Substitutions in an antibody Fv against a Rap1a domain protein

The target was the Rap1a immunity protein domain-containing protein from Bradyrhizobium sp. STM 3843: MSARTFLDNYDKYGVPMQDFYEKMLGANENGMSWANAAIEVEGGVKLYCMPDSLALAPQQNVQILRQYVTDHPEHAKRPFGLVLLSALRETFPCPAGKRP

The starting binder was an antibody Fv: VH: EVKLHQSGAELVNPGASVKISCKAPGYIVLIAFMEWVKQRPGHGLEWIGEIRAISGIINYNEKFKDKATFTADTSSNTAYMQLSSLTSDDSAVYYCAKRPLDYWGQGTTVTVSS VL: DIELTQSPSSMYASLGERVTITCKASQDVSNKFNWFQQKPGKSPKTLIYHTSYLNDGVPSRFSGSGSGQDYSLIISSLEFEDMGIYYCLQYNELPFTFGGGTKLELK

Backbone model:
């Protein structure tokens, strides 16, 4: 499923289908957060640096993906998971002082 | 359709400050870069800077870093630009927009009295 | 700062005519490039974002193209409502910068 298809389906359907797409996005984000943490524990460079105190509502996650696709429309047909990771990296860049 | 709504026109004295608001729908103020632009007759358009509240990123055009201050109230979905130490050169129309500058506010006219 | 050189500065054109407005950047801006229209007393209205993507509600007679340093806005068949000033914008590097504008007037 591309990022464009995800957003088109999200916009097309009402509740409860929107709730399903929000949970799908949340599960992907959660999986990425654990992978990111594992990279750091092993001494690697985190892919993105989300503030520890930040908790995003489901609709806010969708807006992050939408903003990325708007900013990078040439990436809209890429796989949803790859685009979500790219969106998180752009939204939460790591400080330049972090070791590669 | 995204609509950005700015505060009304300001007539102010030299040396004063003014604070312009920009209200956006949904979570745009939290998540998007909110852009600020100055337009004067005969001087074209100038990018003042931007704020992305969720990332904590604020970027000022060097030309305006001592003139403009950006803040955001994410609970009211409102971005703010404060202009300080006003002079006649600050008389302009000021716009907010969201990146990638695909949607613009209606503009706020600031007139600094002579 | 990236300088945008917009051409022409003004022009007259007839209804139904194909109009081309160009903008040259002083360095590569990687397609992070917009075109917008401004009518007297009105706020800017973005027509094209990211070089070639038509913004919502913009008629299909508008198109954009380009890469690297060279970008164009094309109106395939000019209509009366297309009068105004057209600007280019790059958002690849800070500070974002604008072209000087093209005043489009009907003959």
């Amino acid at each position: 499923m591309s990022a464009r298809t995800f957003l088109d389906n999200y916009d097309k359907y009402g509740v409860p289908m929107q709730d399903f797409y929000e949970k799908m996005l949340g599960a992907n984000e959660n999986g990425m957060s654990w992978a990111n943490a594992a990279i750091e524990v092993e001494g690697g460079v985190k892919l993105y640096c989300m503030p520890d105190s930040l908790a995003l509502a489901p609709q806010q996650n969708v807006q992050i993906l939408r903003q990325y696709v708007t900013d990078h429309p040439e990436h809209a047909k890429r796989p949803f998971g790859l685009v979500l990771l790219s969106a998180l990296r752009e939204t939460f860049p790591c400080p330049a002082g972090k070791r590669p | 359709e995204v609509k950005l709504h700015q505060s009304g026109a300001e007539l102010v004295n030299p040396g004063a400050s003014v604070k312009i608001s920009c209200k956006a729908p949904g979570y745009i103020v939290l998540i998007a870069f909110m852009e600020w632009v100055k337009q004067r007759p005969g001087h074209g358009l100038e990018w003042i800077g931007e704020i992305r509240a969720i990332s904590g990123i604020i970027n000022y055009n060097e030309k305006f870093k001592d003139k403009a201050t950006f803040t955001a109230d994410t609970s009211s979905n409102t971005a703010y630009m404060q202009l300080s130490s006003l002079t006649s050169d600050d008389s302009a129309v000021y716009y907010c927009a969201k990146r990638p500058l695909d949607y613009w506010g209606q503009g706020t006219t600031v007139t600094v009295s002579s | 700062d990236i300088e945008l050189t917009q051409s022409p500065s003004s022009m007259y054109a007839s209804l139904g005519e194909r109009v081309t407005i160009t903008c040259k950047a002083s360095q590569d801006v990687s397609n992070k490039f917009n075109w917008f229209q401004q009518k007297p007393g009105k706020s800017p209205k973005t027509l094209i974002y990211h070089t070639s993507y038509l913004n919502d509600g913009v008629p299909s007679r508008f198109s954009g193209s380009g890469s690297g340093q060279d970008y164009s806005l094309i109106i395939s068949s000019l209509e009366f409502e297309d009068m105004g000033i057209y600007y280019c914008l790059q958002y690849n590097e800070l500070p974002f910068t604008f072209g000087g504008g093209t005043k489009l007037e009907l003959k």

All structures and binding outcomes described here were computed, and none came from an experiment. Binder residues are labelled heavy or light, and numbering runs sequentially along each chain.

The starting site was largely helical. In CDR-H1, heavy Y27, L30 and I31 gathered around target Q60. In CDR-H2, heavy I54 lay against target L54 and F92, while heavy R52 and S55 hydrogen-bonded to target T91. CDR-H3 met target Q67 and T70, and light H50 and Y53 covered target P73.

The first mutant combined heavy A32P, F33Y and I54A. The alanine had grazed target Q67, the phenylalanine had no lasting partner, and the isoleucine had touched target L54 and F92. Together the substitutions were expected to enhance affinity, and this became the current lead. Heavy P32 rested against target Q67, heavy Y33 made no consistent contact, and heavy A54 kept only target F92. Nearby, heavy Y27 left target Q59 and Q60 to hydrogen-bond with Q67, and heavy I28 engaged target Q60 and Q63. Proline restricts the backbone and may have favorably reshaped CDR-H1, though its effect was not isolated.

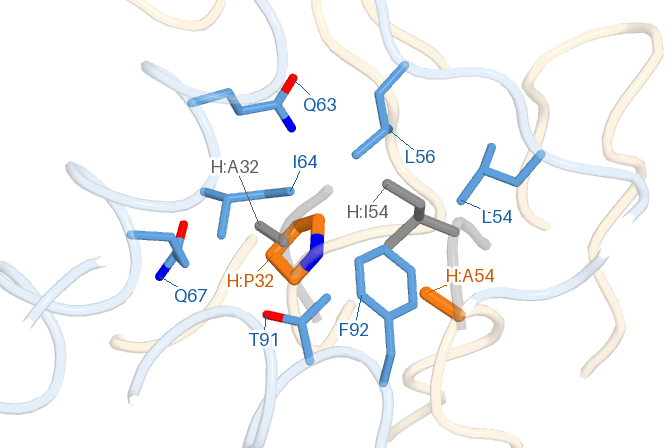
Heavy I54A and A32P are shown near target L54, Q67 and F92, with old side chains gray, new ones orange and target residues blue. In every panel, a dashed line is a polar contact in that particular model; only those that persist from model to model count as bonds in the text.

Heavy I28V and P100V came next. The isoleucine had touched target Q60 and made a backbone hydrogen bond to target Q63, while the proline had rested on target T70. Predicted affinity fell sharply. The mutant could not be placed reliably on the target, so its contacts offered no explanation, although losing proline might have loosened CDR-H3.

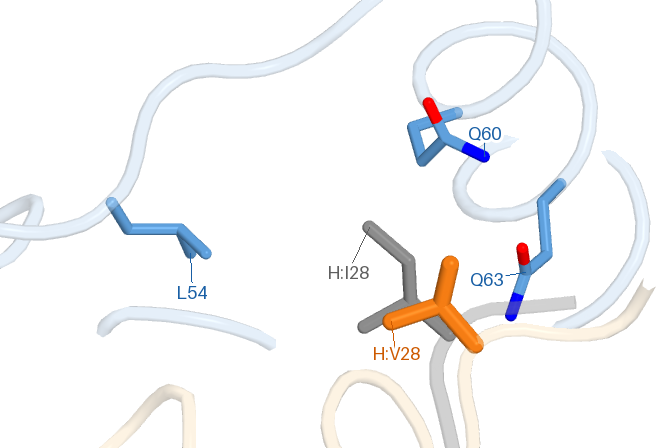
Heavy I28V is shown beside target L54, Q60 and Q63.

Another mutant carried heavy Y27N with light H50R and Y53F. Heavy Y27 had contacted target Q63 and Q67, and both light residues had lain against target P73. This set was expected to reduce affinity greatly, and no dependable binding arrangement emerged. Aromatic rings often stack well on proline, so losing the ring at light 50 was one possible cause.

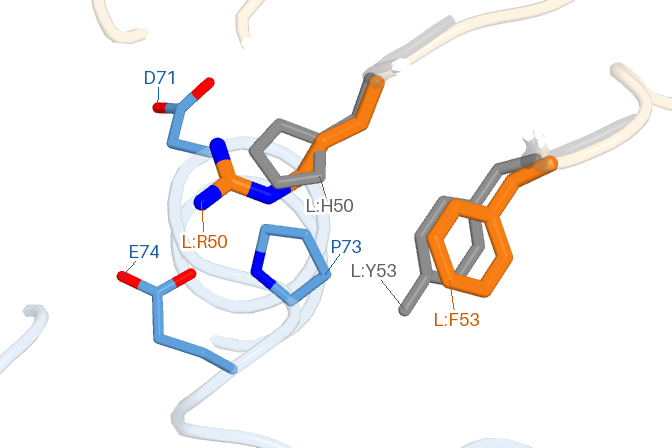
Light H50R and Y53F are overlaid on the earlier design's pose near target P73 and E74.

Heavy A54I and R99H were then made together. The alanine had touched target F92, and the arginine had hydrogen-bonded through its backbone to target Q67. The pair was expected to enhance affinity and was carried forward into the current lead. As the binder shifted, heavy I54 again reached both target L54 and F92, and heavy H99 kept the backbone bond while adding a hydrogen bond to target R99. Heavy Y33 and E50 also closed against target R99, and heavy I31 met target Q63. The heavy I28 contacts and the bond from heavy Y27 to target Q67 were lost. Fuller hydrophobic packing may have helped, as may removing a positive charge that could repel the target arginine.

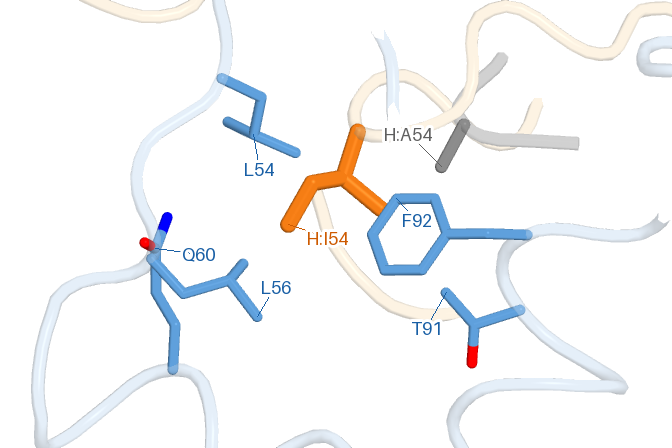
Heavy A54I is shown among target L54, L56 and F92.

The next pair was heavy Y33M and H99R. Both old side chains had contacted target R99, and the histidine backbone had bonded to target Q67. A large loss of affinity was predicted. Heavy M33 found no regular partner, while heavy R99 kept the backbone bond and leaned on target D71. Heavy E50 lost its salt bridge to target R99, and heavy I57 left target G97, suggesting that the hold on this target loop had weakened.

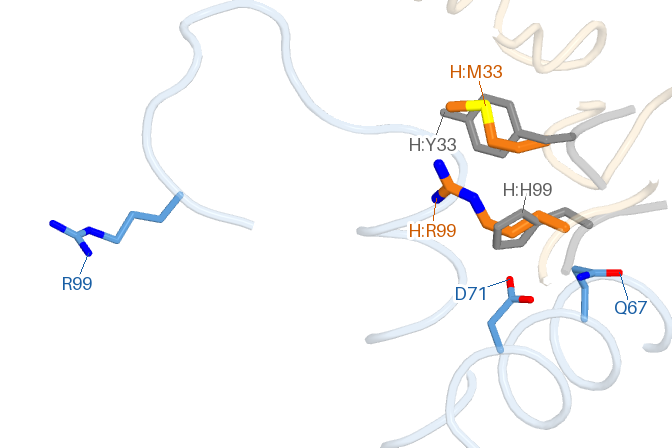
Heavy H99R and Y33M are shown with target Q67, D71 and R99.

Heavy H99R was also paired with light L94A. Like the histidine, the leucine had touched target R99. These substitutions were expected to reduce affinity markedly. The backbone bond to target Q67 survived, but light A94, heavy Y33 and heavy E50 all lacked contact with target R99. Charge repulsion, a smaller packing surface, or both could have dislodged that arginine.

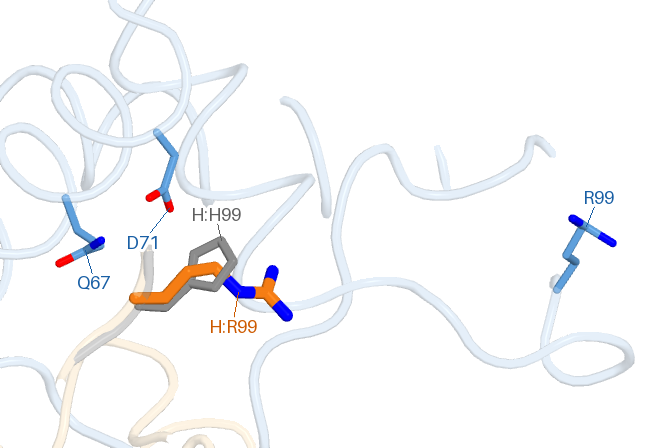
Heavy H99R is shown near target Q67, D71 and R99.

Two phenylalanines entered with heavy L30F and light H50F. The leucine had no persistent contact, whereas the histidine had touched target P73 and hydrogen-bonded to target E74. Expected affinity rose, making this mutant the current lead. Light F50 gave up the hydrogen bond but lay against both target P73 and E74, while heavy F30 only brushed target L54 and Q60. A nonpolar ring plausibly suited the proline and the hydrocarbon part of the glutamate, though either substitution could have supplied the gain.

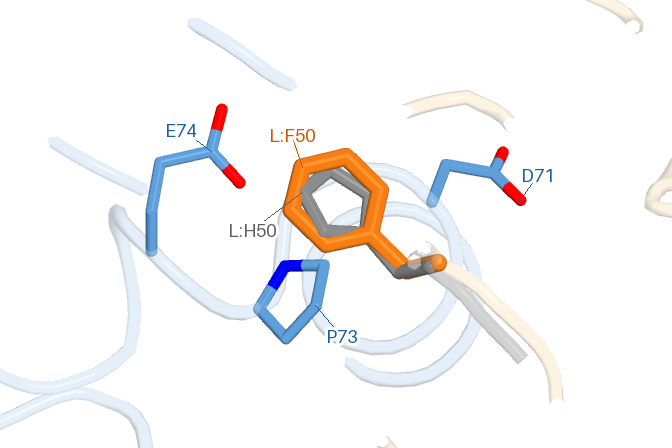
Light H50F is shown beside target D71, P73 and E74.

Heavy P32L and R52Y were tried with light L94V. The old residues had contacted target Q67, T91 and R99, respectively. The combination was expected to reduce affinity severely. Its placement was too uncertain to reveal contacts, but a more flexible CDR-H1 or the loss of the arginine's hydrogen bond might have contributed.

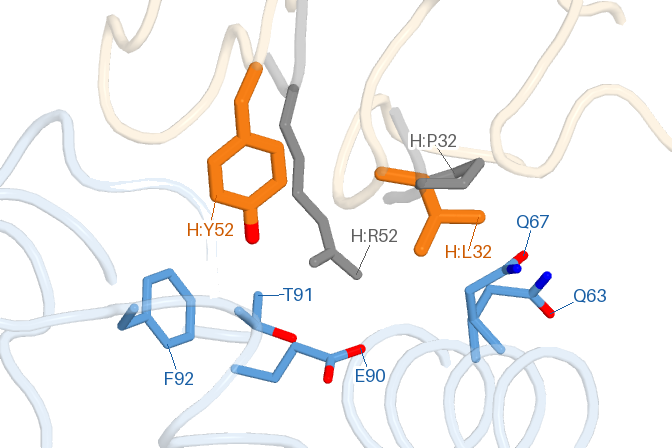
Heavy R52Y and P32L are shown near target Q67, E90 and T91.

In heavy A53L with H99R, the alanine being replaced had no stable contact, and the histidine at this stage had only its backbone bond to target Q67. Modelled affinity dropped steeply, with no trustworthy complex to inspect. Every return to arginine at heavy 99 had now fared badly, consistent with repulsion from target R99, although each came with another substitution.

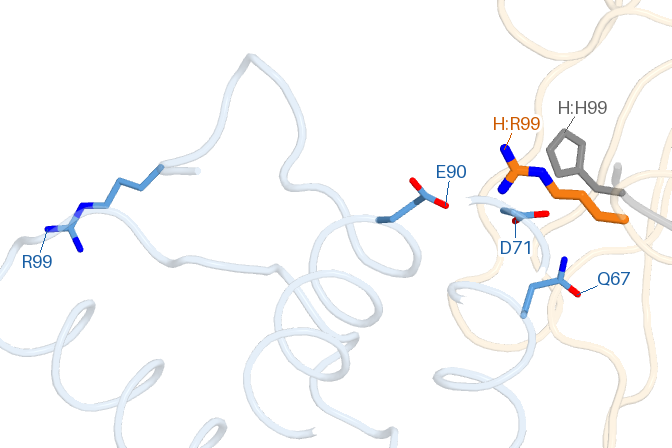
Heavy H99R is shown among target Q67, D71, E90 and R99.

Heavy P100Y and light K32S replaced a proline resting on target T70 and a lysine skimming target H72. The mutant was predicted to bind much more weakly. Heavy Y100 reached target D71 and hydrogen-bonded to target R99, which light F96 also met, while light S32 had no steady partner. However, heavy Y27, P32 and E50 lost their packing against target Q63, Q67 and R99, respectively. The bulky tyrosine may have made its new contacts at the expense of the surrounding fit.

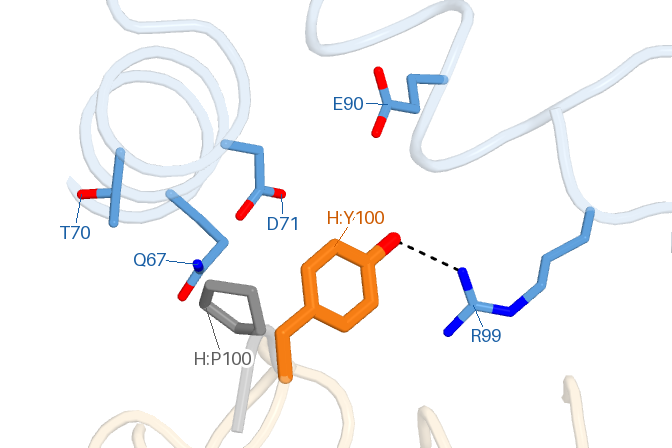
Heavy P100Y is shown with target T70, D71 and R99.

Within CDR-H2, heavy E50D and I54Q altered the salt-bridge partner of target R99 and the residue covering target L54 and F92. They were expected to reduce affinity substantially, and the binder's position was left unresolved. Aspartate keeps the charge but may have been too short, while glutamine brought a polar amide to a hydrophobic patch.

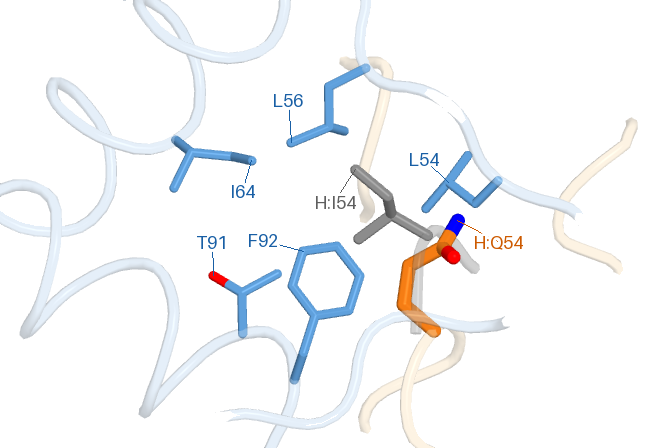
Heavy I54Q is shown among target L54, L56, I64 and F92.

Heavy Y33P and E35A were combined with light F50V. The tyrosine had lain against target R99, the glutamate had just reached it, and the phenylalanine had covered target P73 and E74. The prediction was for far lower affinity. Neither new heavy residue held a contact, and light V50 retained only target P73. Heavy E50 and I57 also separated from target R99 and G97, respectively. This echoed the mutant containing heavy Y33M and suggested that tyrosine helped position the target loop.

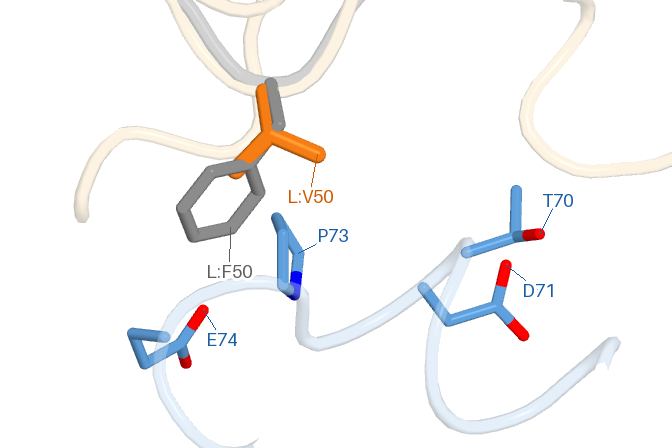
Light F50V is shown beside target P73 and E74.

Heavy R52W and I57T came with the framework substitution light Y49L. The arginine had bonded to target T91, the isoleucine had spanned target P93, G97 and K98, and the tyrosine had grazed target T70. These changes were expected to reduce affinity greatly. No reliable structure resulted, leaving crowding by tryptophan and poorer packing by threonine as untested explanations.

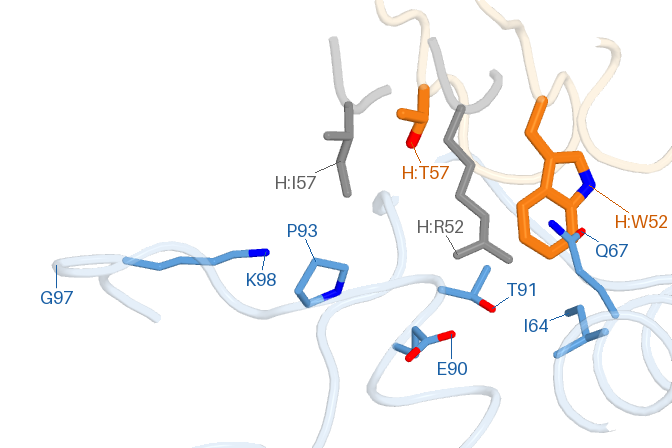
Heavy R52W and I57T are shown near target T91, P93, G97 and K98.

Heavy Y27D and R52Q changed residues that had contacted target Q63 and T91, respectively. Computed affinity was much lower, and the binding geometry was uncertain. Tyrosine, tryptophan and glutamine at heavy 52 had all accompanied large losses, so bulk alone seemed an insufficient explanation. Arginine's reach and hydrogen bonding may have mattered, though it was never replaced alone.

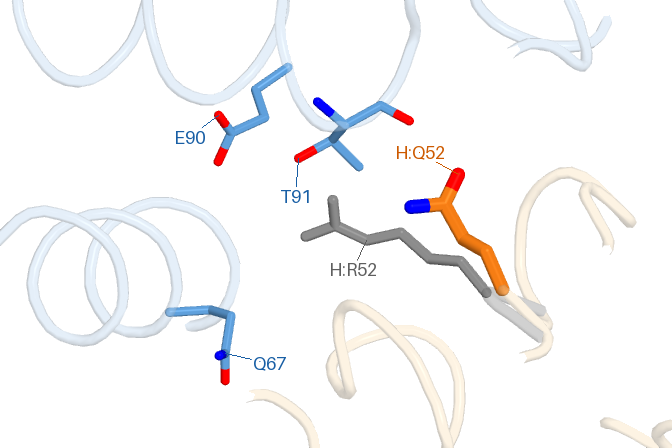
Heavy R52Q is overlaid on the earlier design's pose near target Q67, E90 and T91.

Heavy F30Y and I57F followed. The phenylalanine had brushed target L54 and Q60, and the isoleucine had fitted against target P93, G97 and K98. The pair was expected to reduce affinity considerably. Heavy Y30 kept the same faint contacts, but heavy F57 touched only target P93. The flat ring probably fitted the loop less well than branched isoleucine, and a new salt bridge from heavy E35 to target R99 apparently did not compensate.

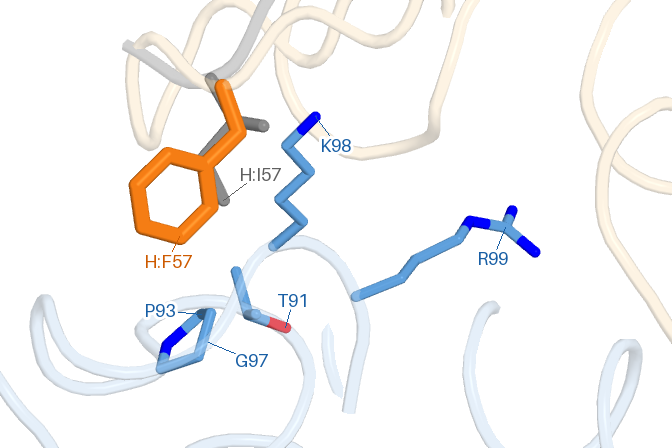
Heavy I57F is shown beside target P93, G97 and K98.

Heavy I31A, Y33H and K98M were introduced together. The isoleucine had contacted target Q60, Q63 and I64, the tyrosine had met target R99, and the lysine had hydrogen-bonded to target Q67. A steep decline in affinity was predicted. Without a credible complex the cause remained open, but alanine offers little packing surface and methionine cannot donate lysine's hydrogen bond.

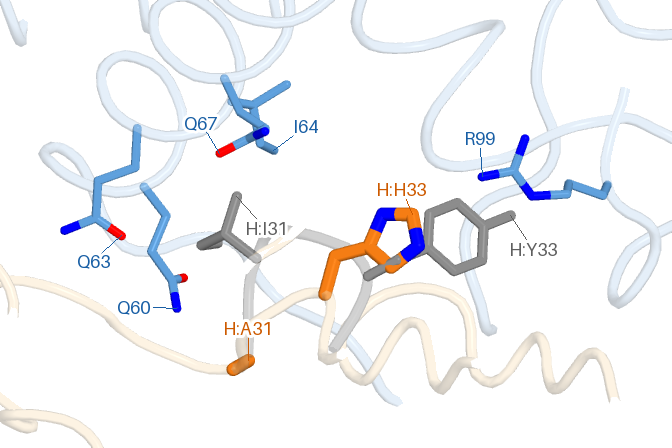
Heavy I31A and Y33H are overlaid on the earlier design's pose near target Q60, Q63, I64 and R99.

The best design overall was the seventh mutant, which carried heavy L30F, A32P, F33Y and R99H plus light H50F, with heavy I54 restored. These substitutions were expected to enhance affinity greatly over the start.

Its sequence was: VH: EVKLHQSGAELVNPGASVKISCKAPGYIVFIPYMEWVKQRPGHGLEWIGEIRAISGIINYNEKFKDKATFTADTSSNTAYMQLSSLTSDDSAVYYCAKHPLDYWGQGTTVTVSS VL: DIELTQSPSSMYASLGERVTITCKASQDVSNKFNWFQQKPGKSPKTLIYFTSYLNDGVPSRFSGSGSGQDYSLIISSLEFEDMGIYYCLQYNELPFTFGGGTKLELK

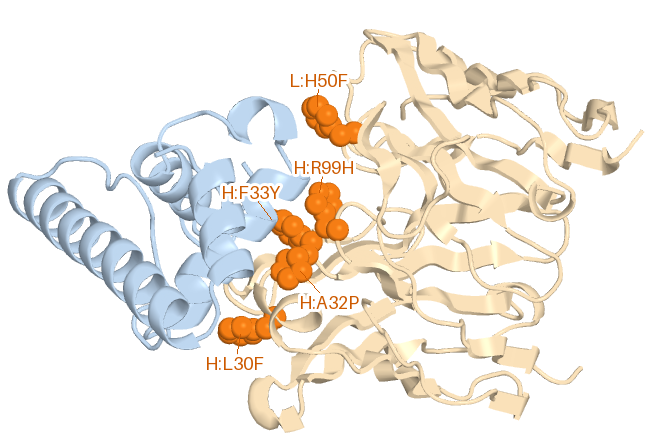
The whole final complex is shown with the target pale blue, the binder pale orange and side chains that differ from the start as orange spheres.

Along the target's helical surface, the predictions favored close packing supported by hydrogen bonds. Heavy Y27 and I31 supplied aromatic and branched side chains around target Q60, Q63 and I64. Compact prolines at heavy 32 and 100 met target Q67 and T70, with heavy K98 and the heavy 99 backbone bonding to target Q67. Aromatic rings at light 50 and 53 suited target P73. In CDR-H2, the favored pattern was isoleucine at heavy 54 for target L54 and F92, hydrogen-bond donors at heavy R52 and S55 for target T91, and isoleucine at heavy 57 for target P93, G97 and K98.

Around target R99, the predictions favored glutamate at heavy 50, packing from heavy Y33 and light L94, and histidine at heavy 99. They argued against arginine at heavy 99, shrinking the main packing residues or making them polar, and placing large rings at heavy 52, 57 or 100. Because every mutant combined substitutions, the support was stronger for this overall pattern than for any single residue.